The surface covered by this binder, on a NIPSNAP family containing protein, ran from a helical region across a loop and onto neighbouring strands, with a mix of nonpolar and charged side chains. The binder was a 63-residue minibinder with two helices.

Target sequence: MRVFQLRTYTLKTPEAAAQYAEIWYAHITSLKAFHIQTHGVFQPLAHERQVIALVSYPENADVPALGAAYMSSDAFRADMAGFDIAMIEKVEETLLGALPASPLQ

Starting binder: SVEDKLRKIRMMIGMIMSTKGELERMIEEGEDEEDIEEEAEELRRLIRKLKEAIEELEEELQQ

Here is the predicted structure of the unmutated complex.
Amino acid sequence: MRVFQLRTYTLKTPEAAAQYAEIWYAHITSLKAFHIQTHGVFQPLAHERQVIALVSYPENADVPALGAAYMSSDAFRADMAGFDIAMIEKVEETLLGALPASPLQ
Amino acid sequence: SVEDKLRKIRMMIGMIMSTKGELERMIEEGEDEEDIEEEAEELRRLIRKLKEAIEELEEELQQ
Repeated sequence: MRVFQLRTYTLKTPEAAAQYAEIWYAHITSLKAFHIQTHGVFQPLAHERQVIALVSYPENADVPALGAAYMSSDAFRADMAGFDIAMIEKVEETLLGALPASPLQ
Repeated sequence: SVEDKLRKIRMMIGMIMSTKGELERMIEEGEDEEDIEEEAEELRRLIRKLKEAIEELEEELQQ
């Protein structure tokens, strides 16, 4: 049973949010090498400065350790090339277990 | 919240670690001095940005 996580990135400007949304084309691929699946990437219709991603981890993953390994990887650094990482204002995370009714399992 | 800003800082630290690793590799392999200096400047830039992020965290702690 995979562990899901909702990630909400708040960017300092709508322009930075648009730039970061474009980076998620690369993140979707680079995350796969770490066995992290992306199930969706969204922008709240009422919040122009946010990007929301729903991801999942292998059942027995050490989520903090796996996240740290990804963020210190050459792939992550390459994904972020040309983007000012300081434009990320904050990152919210919520770990989730899929309920039996969920289409995502 | 303070935790949300700490997660941002964790991302920045990851970038710093990767950039430091690349700089170390370039020095060990004897790459051009100009290229090494460019990478060193990128590392300094990231450290300055990390300092700014820490100041933002400190401001939140005062509220």

All structures and binding outcomes here came from computed models of the complex, and none was measured.

At the start, the binder's first helix made most of the contacts. Its Asp4 and Arg7 lay along the target strand around Val91, Met11 and Met15 met the nonpolar residues around target Phe76, and Ser18 and Glu22 reached target Arg77. The second helix added salt bridges. Each step modified the working design, meaning the best one so far. Replaced residues are always the binder's, and any residue numbered above 63 is the target's.

The first step put asparagine in place of Arg7, glutamine in place of Arg10, histidine in place of Met17 and proline in place of Glu22. Predicted binding trailed that of the starting design. Asn7 kept the hydrogen bond to the backbone of target Val91 but gave up the salt bridge to Glu93, while His17 and Pro22 only grazed Ser72 and Arg77. Proline also tends to disrupt helices, so there were several plausible causes.

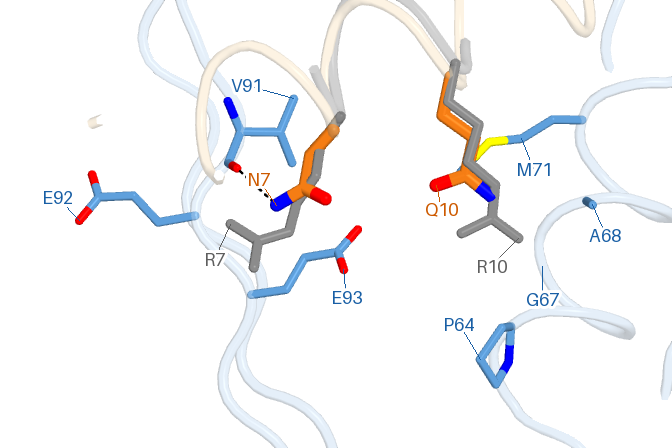
Asparagine in place of Arg7 and glutamine in place of Arg10 near target Met71, Val91 and Glu93, with old side chains gray, new ones orange and target residues blue. In every panel, a dashed line is a polar contact in that particular model; the text follows the consensus of the predictions, so the two can differ.

Next came arginine in place of Met11 and glycine in place of Glu56. This variant was expected to bind far less tightly than the working design. Met11 had nestled among target Tyr9, Met71, Phe76 and Ile88, and Glu56 had paired with target Lys12. The variant could not be placed reliably, probably because a charge suits that greasy pocket poorly, though the glycine may have contributed.

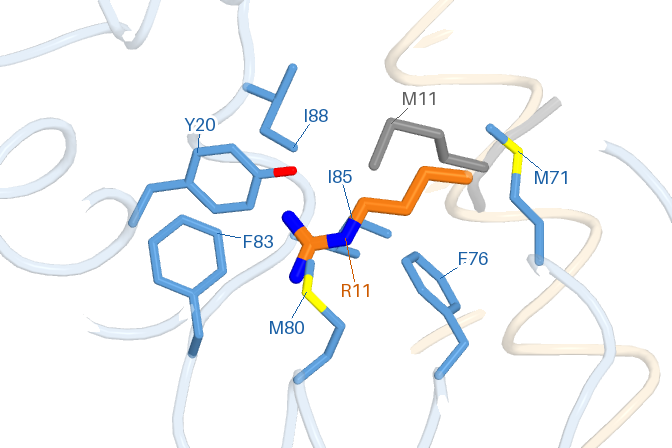
Arginine in place of Met11, overlaid on the earlier pose, near target Met71, Phe76 and Ile88.

With glutamate in place of Arg7 and glutamine in place of Glu22, predicted affinity stayed about the same. Glu7 faced the like charge of target Glu93 but found a salt bridge with the target's own Arg7. Gln22 still leaned on Arg77, and target Asp74 traded its hydrogen bond with binder Ser18 for a salt bridge with binder Arg25. These changes may have cancelled out, and neither replacement was kept.

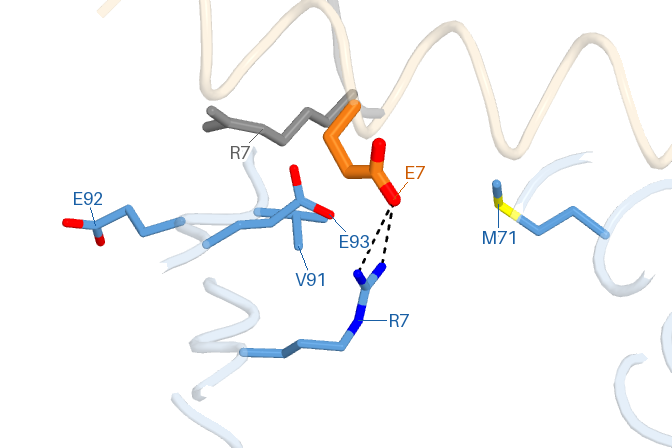
Glutamate in place of binder Arg7, near target Arg7, Val91 and Glu93.

Glutamate in place of Asp4, together with alanine in place of Arg7, likely made a tighter binder, and both entered the working design. Glu4 kept the backbone hydrogen bond to target Val91, and its longer side chain formed a salt bridge with Lys90. Ala7 gave up the arginine's polar contacts, but binder Arg10 left Met71 to pair with Glu93, perhaps because there was now room. Binder Arg45 also paired with Asp84.

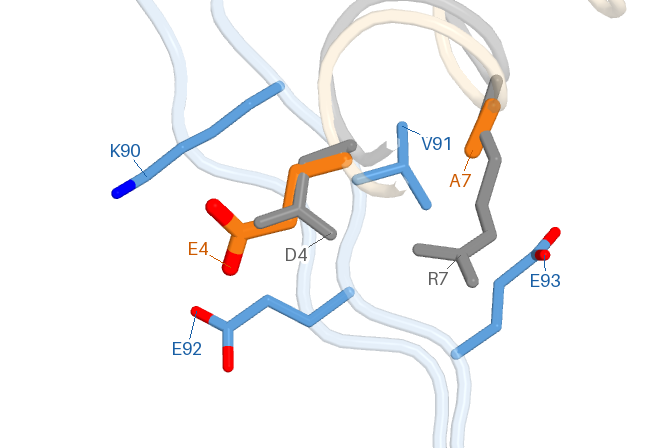
Glutamate in place of Asp4 and alanine in place of Arg7, along target Lys90 to Glu93.

For valine in place of Lys8 and lysine in place of Arg45, the computed verdict was a gain in binding, and both were carried forward. Lys8 had hydrogen bonded to the backbone of target Ile88 but sat near the positive charge of target Lys12. Val8 rested against Ile88 and Lys90 without that repulsion, which may have helped. Lys45 let go of Asp84, which paired with binder Lys49 instead.

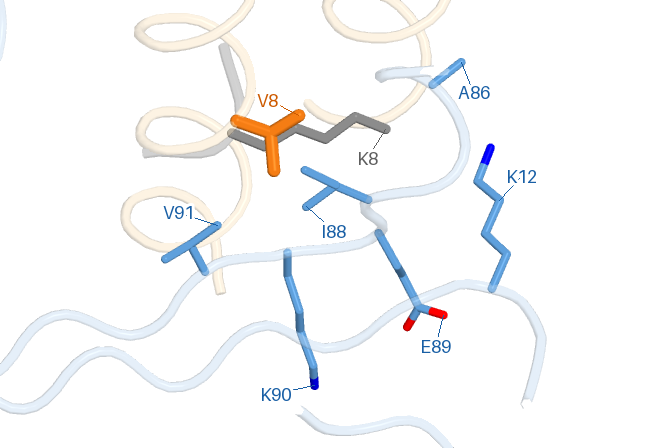
Valine in place of Lys8, near target Lys12, Ile88 and Lys90.

The following step combined isoleucine in place of Met12, leucine in place of Met15, valine in place of Ile16 and threonine in place of Glu39. This strengthened modelled binding, and all four joined the working design. Leu15 kept target Phe76, Arg77 and Met80 and added Ile85, which binder Met11 now reached too. Ile12 held Ile85 but lost Ala86, and position 16 stayed off the interface. Thr39 surrendered the salt bridge to Arg77, but binder Glu42 took it over and Thr19 added a hydrogen bond. Closer nonpolar packing around Ile85 was a plausible reason, though no single replacement was isolated.

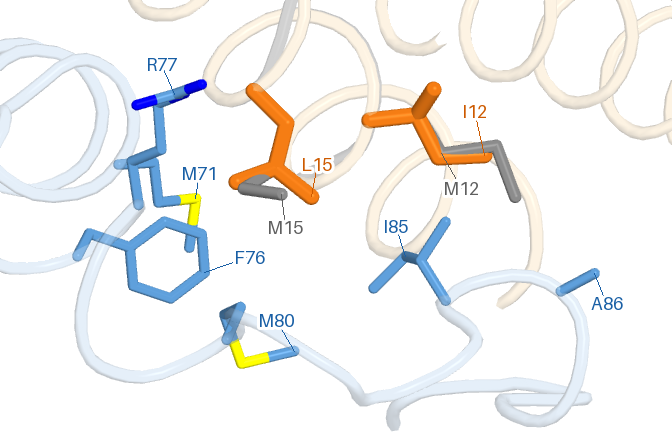
Leucine in place of Met15 and isoleucine in place of Met12, near target Phe76, Met80 and Ile85.

With tyrosine in place of Glu3 and isoleucine in place of Gly14, predicted binding fell far behind that of the working design. Tyr3 made no lasting contact. Gly14 had only skimmed the target helix, whereas Ile14 pressed on Ala68, Met71 and Ser72, and binder Met11 lost target Tyr9, Phe76 and Ile85. The added bulk seemed to prop the binder away from the pocket.

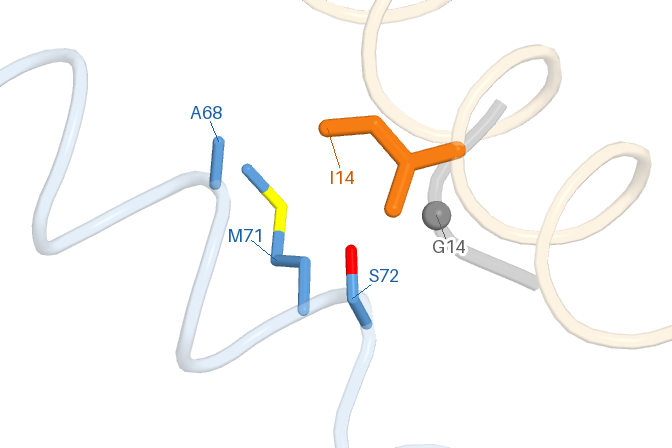
Isoleucine in place of Gly14, facing target Ala68, Met71 and Ser72.

A variant with isoleucine in place of Ala7 and glutamine in place of Ser18 was expected to hold the target far less tightly. Ile7 added contact with Glu93, and Gln18 spread over Ser72, Ser73, Asp74 and Arg77, hydrogen bonding to the latter two. However, binder Arg10 lost its salt bridge, and Met17 and Glu22 lost their packing. The larger side chains may have gained contacts at their neighbours' expense.

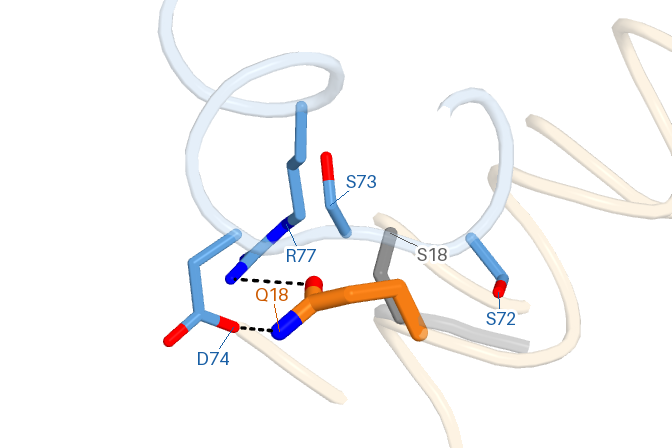
Glutamine in place of Ser18, near target Ser72, Asp74 and Arg77.

Valine in place of Ile27 and aspartate in place of Lys49 left predicted affinity roughly level, and the working design stood. Position 27 was off the interface either way. Asp49 touched target Ile85 and turned a salt bridge with Asp84 into a pairing of like charges, but binder Lys45 picked up Asp84, which may have compensated.

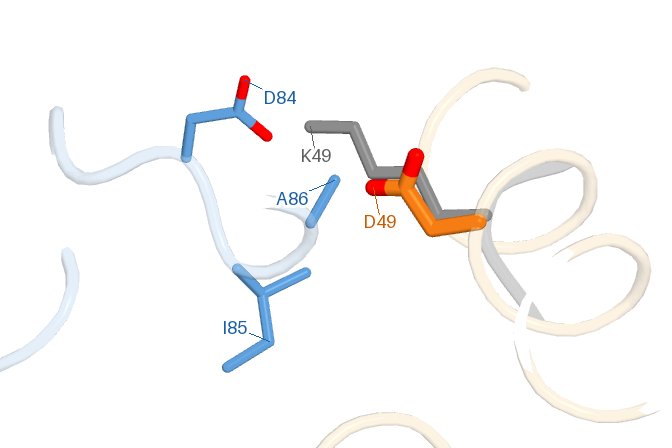
Aspartate in place of Lys49, near target Asp84, Ile85 and Ala86.

Lysine in place of Met11 and threonine in place of Leu15 likely made a far looser binder. The original pair had covered the target's nonpolar centre, sharing Phe76 and Ile85, and no dependable bound arrangement emerged without them. A charged and a small polar side chain presumably could not supply that packing.

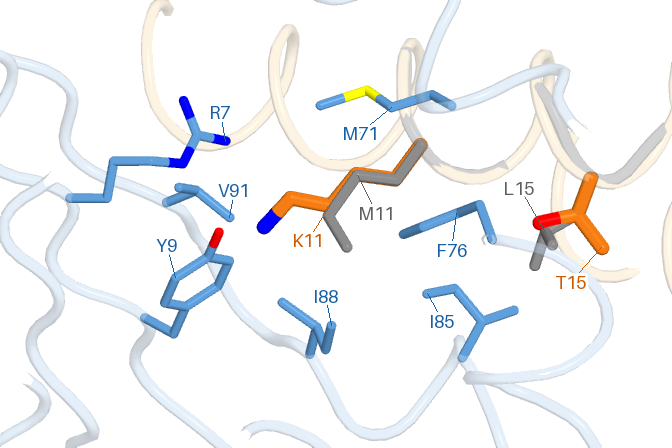
Lysine in place of Met11 and threonine in place of Leu15, overlaid on the earlier pose, near target Tyr9, Phe76 and Ile85.

Another step brought asparagine in place of Glu3, histidine in place of Lys5, isoleucine in place of Gly14 and glutamine in place of Glu42. The computed verdict was a large loss. His5 dropped a hydrogen bond to the backbone of target Glu89, and Gln42 dropped the bridge to Arg77. Ile14 again met the target helix while binder Met11 lost contacts, this time target Tyr9, Phe76 and Ile88. That recurrence supported crowding at position 14 as a cause.

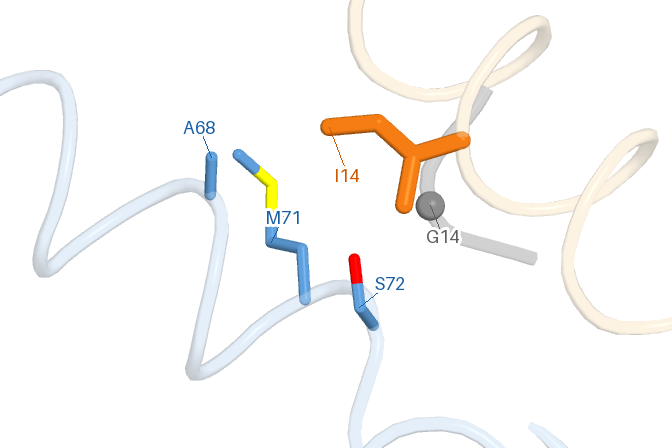
Isoleucine in place of Gly14, beside target Ala68, Met71 and Ser72.

Lysine in place of Val8, with aspartate in place of Lys49, left modelled binding much as it was, and neither was adopted. Lys8 regained both its hydrogen bond to the Ile88 backbone and its closeness to target Lys12, while binder Lys45 again covered Asp84. This cautioned against crediting valine alone for the earlier gain.

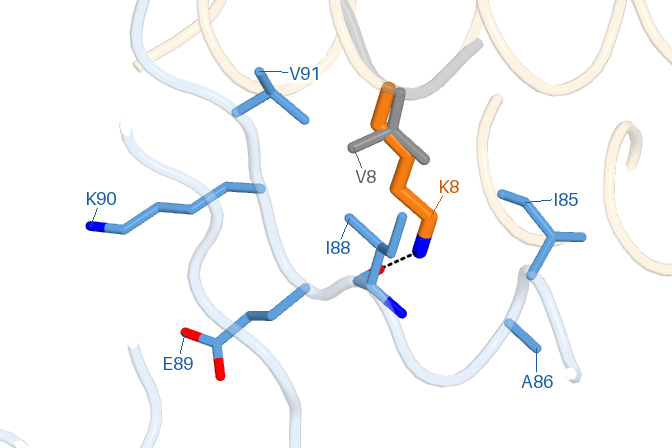
Lysine in place of Val8, near target Ile88, Glu89 and Lys90.

With glycine in place of Arg10 and asparagine in place of Gly14, predicted binding trailed the working design by a wide margin. Gly10 could not bridge to target Glu93. Asn14 hydrogen bonded to Ser72, yet binder Met11 lost Phe76 and Met17 lost Ser72. Even a polar side chain at 14 appeared to interfere, although the missing arginine could also have mattered.

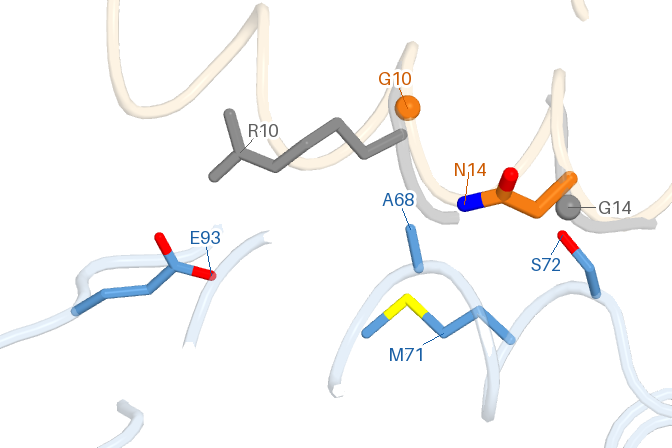
Asparagine in place of Gly14 and glycine in place of Arg10, near target Met71, Ser72 and Glu93.

The variant with glutamine in place of Glu22 and arginine in place of Leu46 was expected to bind much less tightly. Gln22 kept its contact with target Arg77 and had been tolerated earlier, so suspicion fell on Arg46. It brushed Met80 and Phe83 where leucine had brushed Ile85. A charge beside nonpolar residues may have been costly, but such light contacts did not explain the size of the drop.

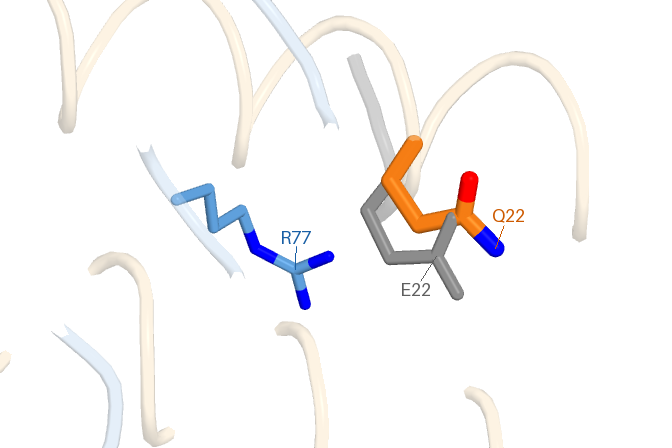
Glutamine in place of Glu22, beside target Arg77.

With phenylalanine in place of Glu4 and asparagine in place of Ala7, predicted affinity went down. Phe4 preserved the strand contacts and removed a like charge near target Glu92, and Asn7 added a hydrogen bond to the Val91 backbone. Binder Arg10 nevertheless lost Glu93, as it had with isoleucine at 7, suggesting that a small residue there left room for that bridge.

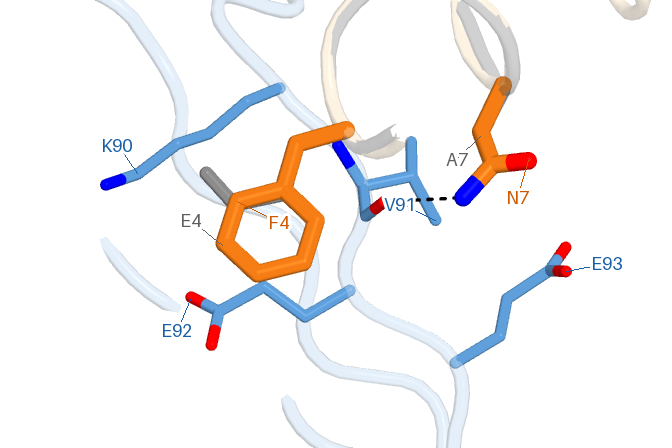
Phenylalanine in place of Glu4 and asparagine in place of Ala7, along target Lys90 to Glu93.

Threonine in place of Met17 and isoleucine in place of Leu46 likely made the binder neither tighter nor looser, and were not kept. Thr17 still lay against target Ser72, and Ile46 gave up only a marginal contact. Elsewhere, binder Lys5 lost its hydrogen bond to Glu89 while Glu4 gained a bridge to Lys90.

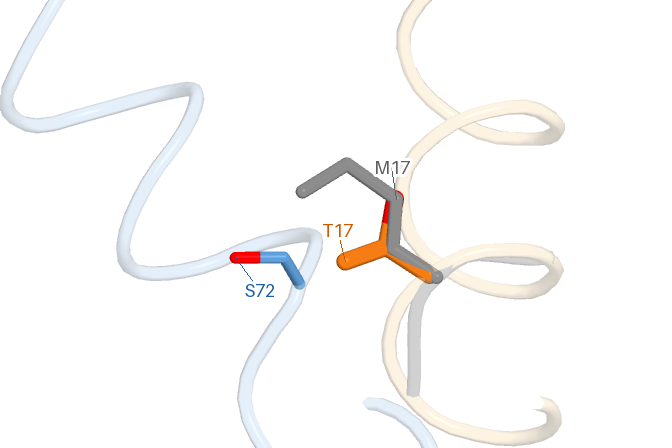
Threonine in place of Met17, beside target Ser72.

For alanine in place of Arg10, glycine in place of Ser18, glutamate in place of Met26 and alanine in place of Lys49, the computed verdict was a loss. The alanines removed the salt bridges to target Glu93 and Asp84, Gly18 hardly reached Arg77, and position 26 remained out of contact. The lost charge pairs were a likely cause, and glycine may also have loosened the helix.

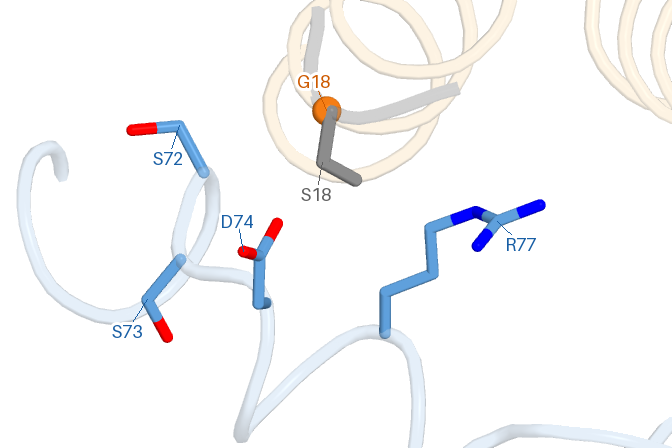
Glycine in place of Ser18, near target Ser72, Asp74 and Arg77.

Then came lysine in place of Val8, alanine in place of Arg10, aspartate in place of Glu42 and alanine in place of Lys49. Together they weakened modelled binding. Lys8 behaved as it had when tolerated, but the bridges to target Glu93 and Asp84 disappeared. The shorter Asp42 failed to hold Arg77, which also lost its hydrogen bond with binder Thr19. Stripping these polar contacts probably accounted for the decline.

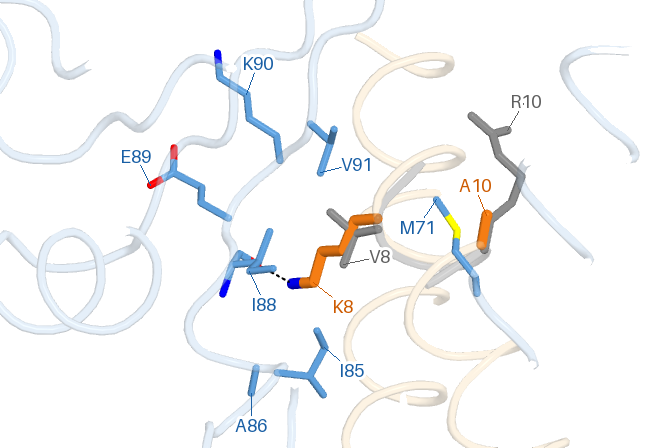
Lysine in place of Val8 and alanine in place of Arg10, near target Met71, Ile88 and Lys90.

With tryptophan in place of Met11 and valine in place of Leu46, predicted binding lagged far behind the working design. No trustworthy complex was obtained, so there were no new contacts to inspect. Tryptophan is largely nonpolar, but its rigid rings were probably too big for the pocket that flexible methionine had filled. An effect from Val46 could not be excluded.

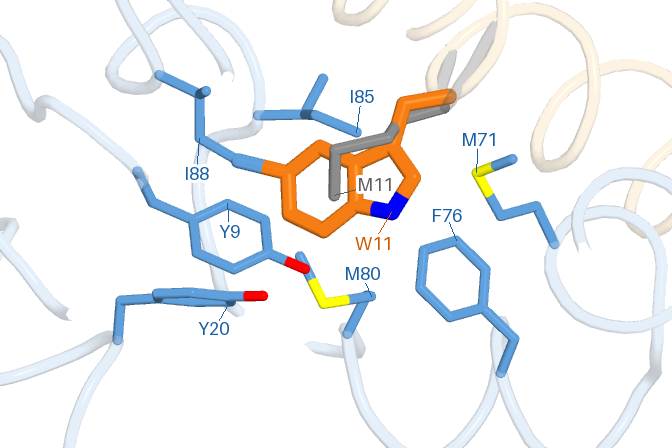
Tryptophan in place of Met11, overlaid on the earlier pose, near target Tyr9, Tyr20, Phe76 and Ile88.

The best design overall was the one reached at the sixth step, predicted to bind far better than the start. Its new residues were Glu4, Ala7, Val8, Ile12, Leu15, Val16, Thr39 and Lys45.

Final binder: SVEEKLAVIRMIIGLVMSTKGELERMIEEGEDEEDIEETAEELRKLIRKLKEAIEELEEELQQ

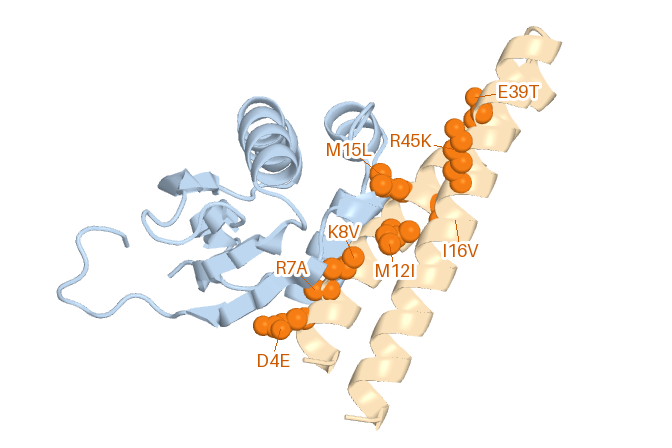
The whole final complex, with the target pale blue, the binder pale orange and side chains that differ from the start as orange spheres.

For this target, the predictions favored a helix lying close to the surface with medium-sized nonpolar side chains at its centre: Met11 among target Tyr9, Met71, Phe76, Ile85 and Ile88, supported by Ile12 and Leu15 around Ile85. They favored glycine at 14 and alanine at 7, with the backbone of position 4 bonded to target Val91. Around the rim they favored complementary partners: Arg10 for target Glu93, Glu42 and Thr19 for Arg77, and a lysine at 49 or 45 for Asp84. Positions 8 and 17 looked more forgiving.

Since replacements always came in groups, the things to avoid remained inferences: charge or a large ring at 11, added bulk at 14 or 18, arginine at 46, and removing rim salt bridges without a substitute. Above all, the predictions disfavored extra contacts that came at the cost of Met11's place in its pocket.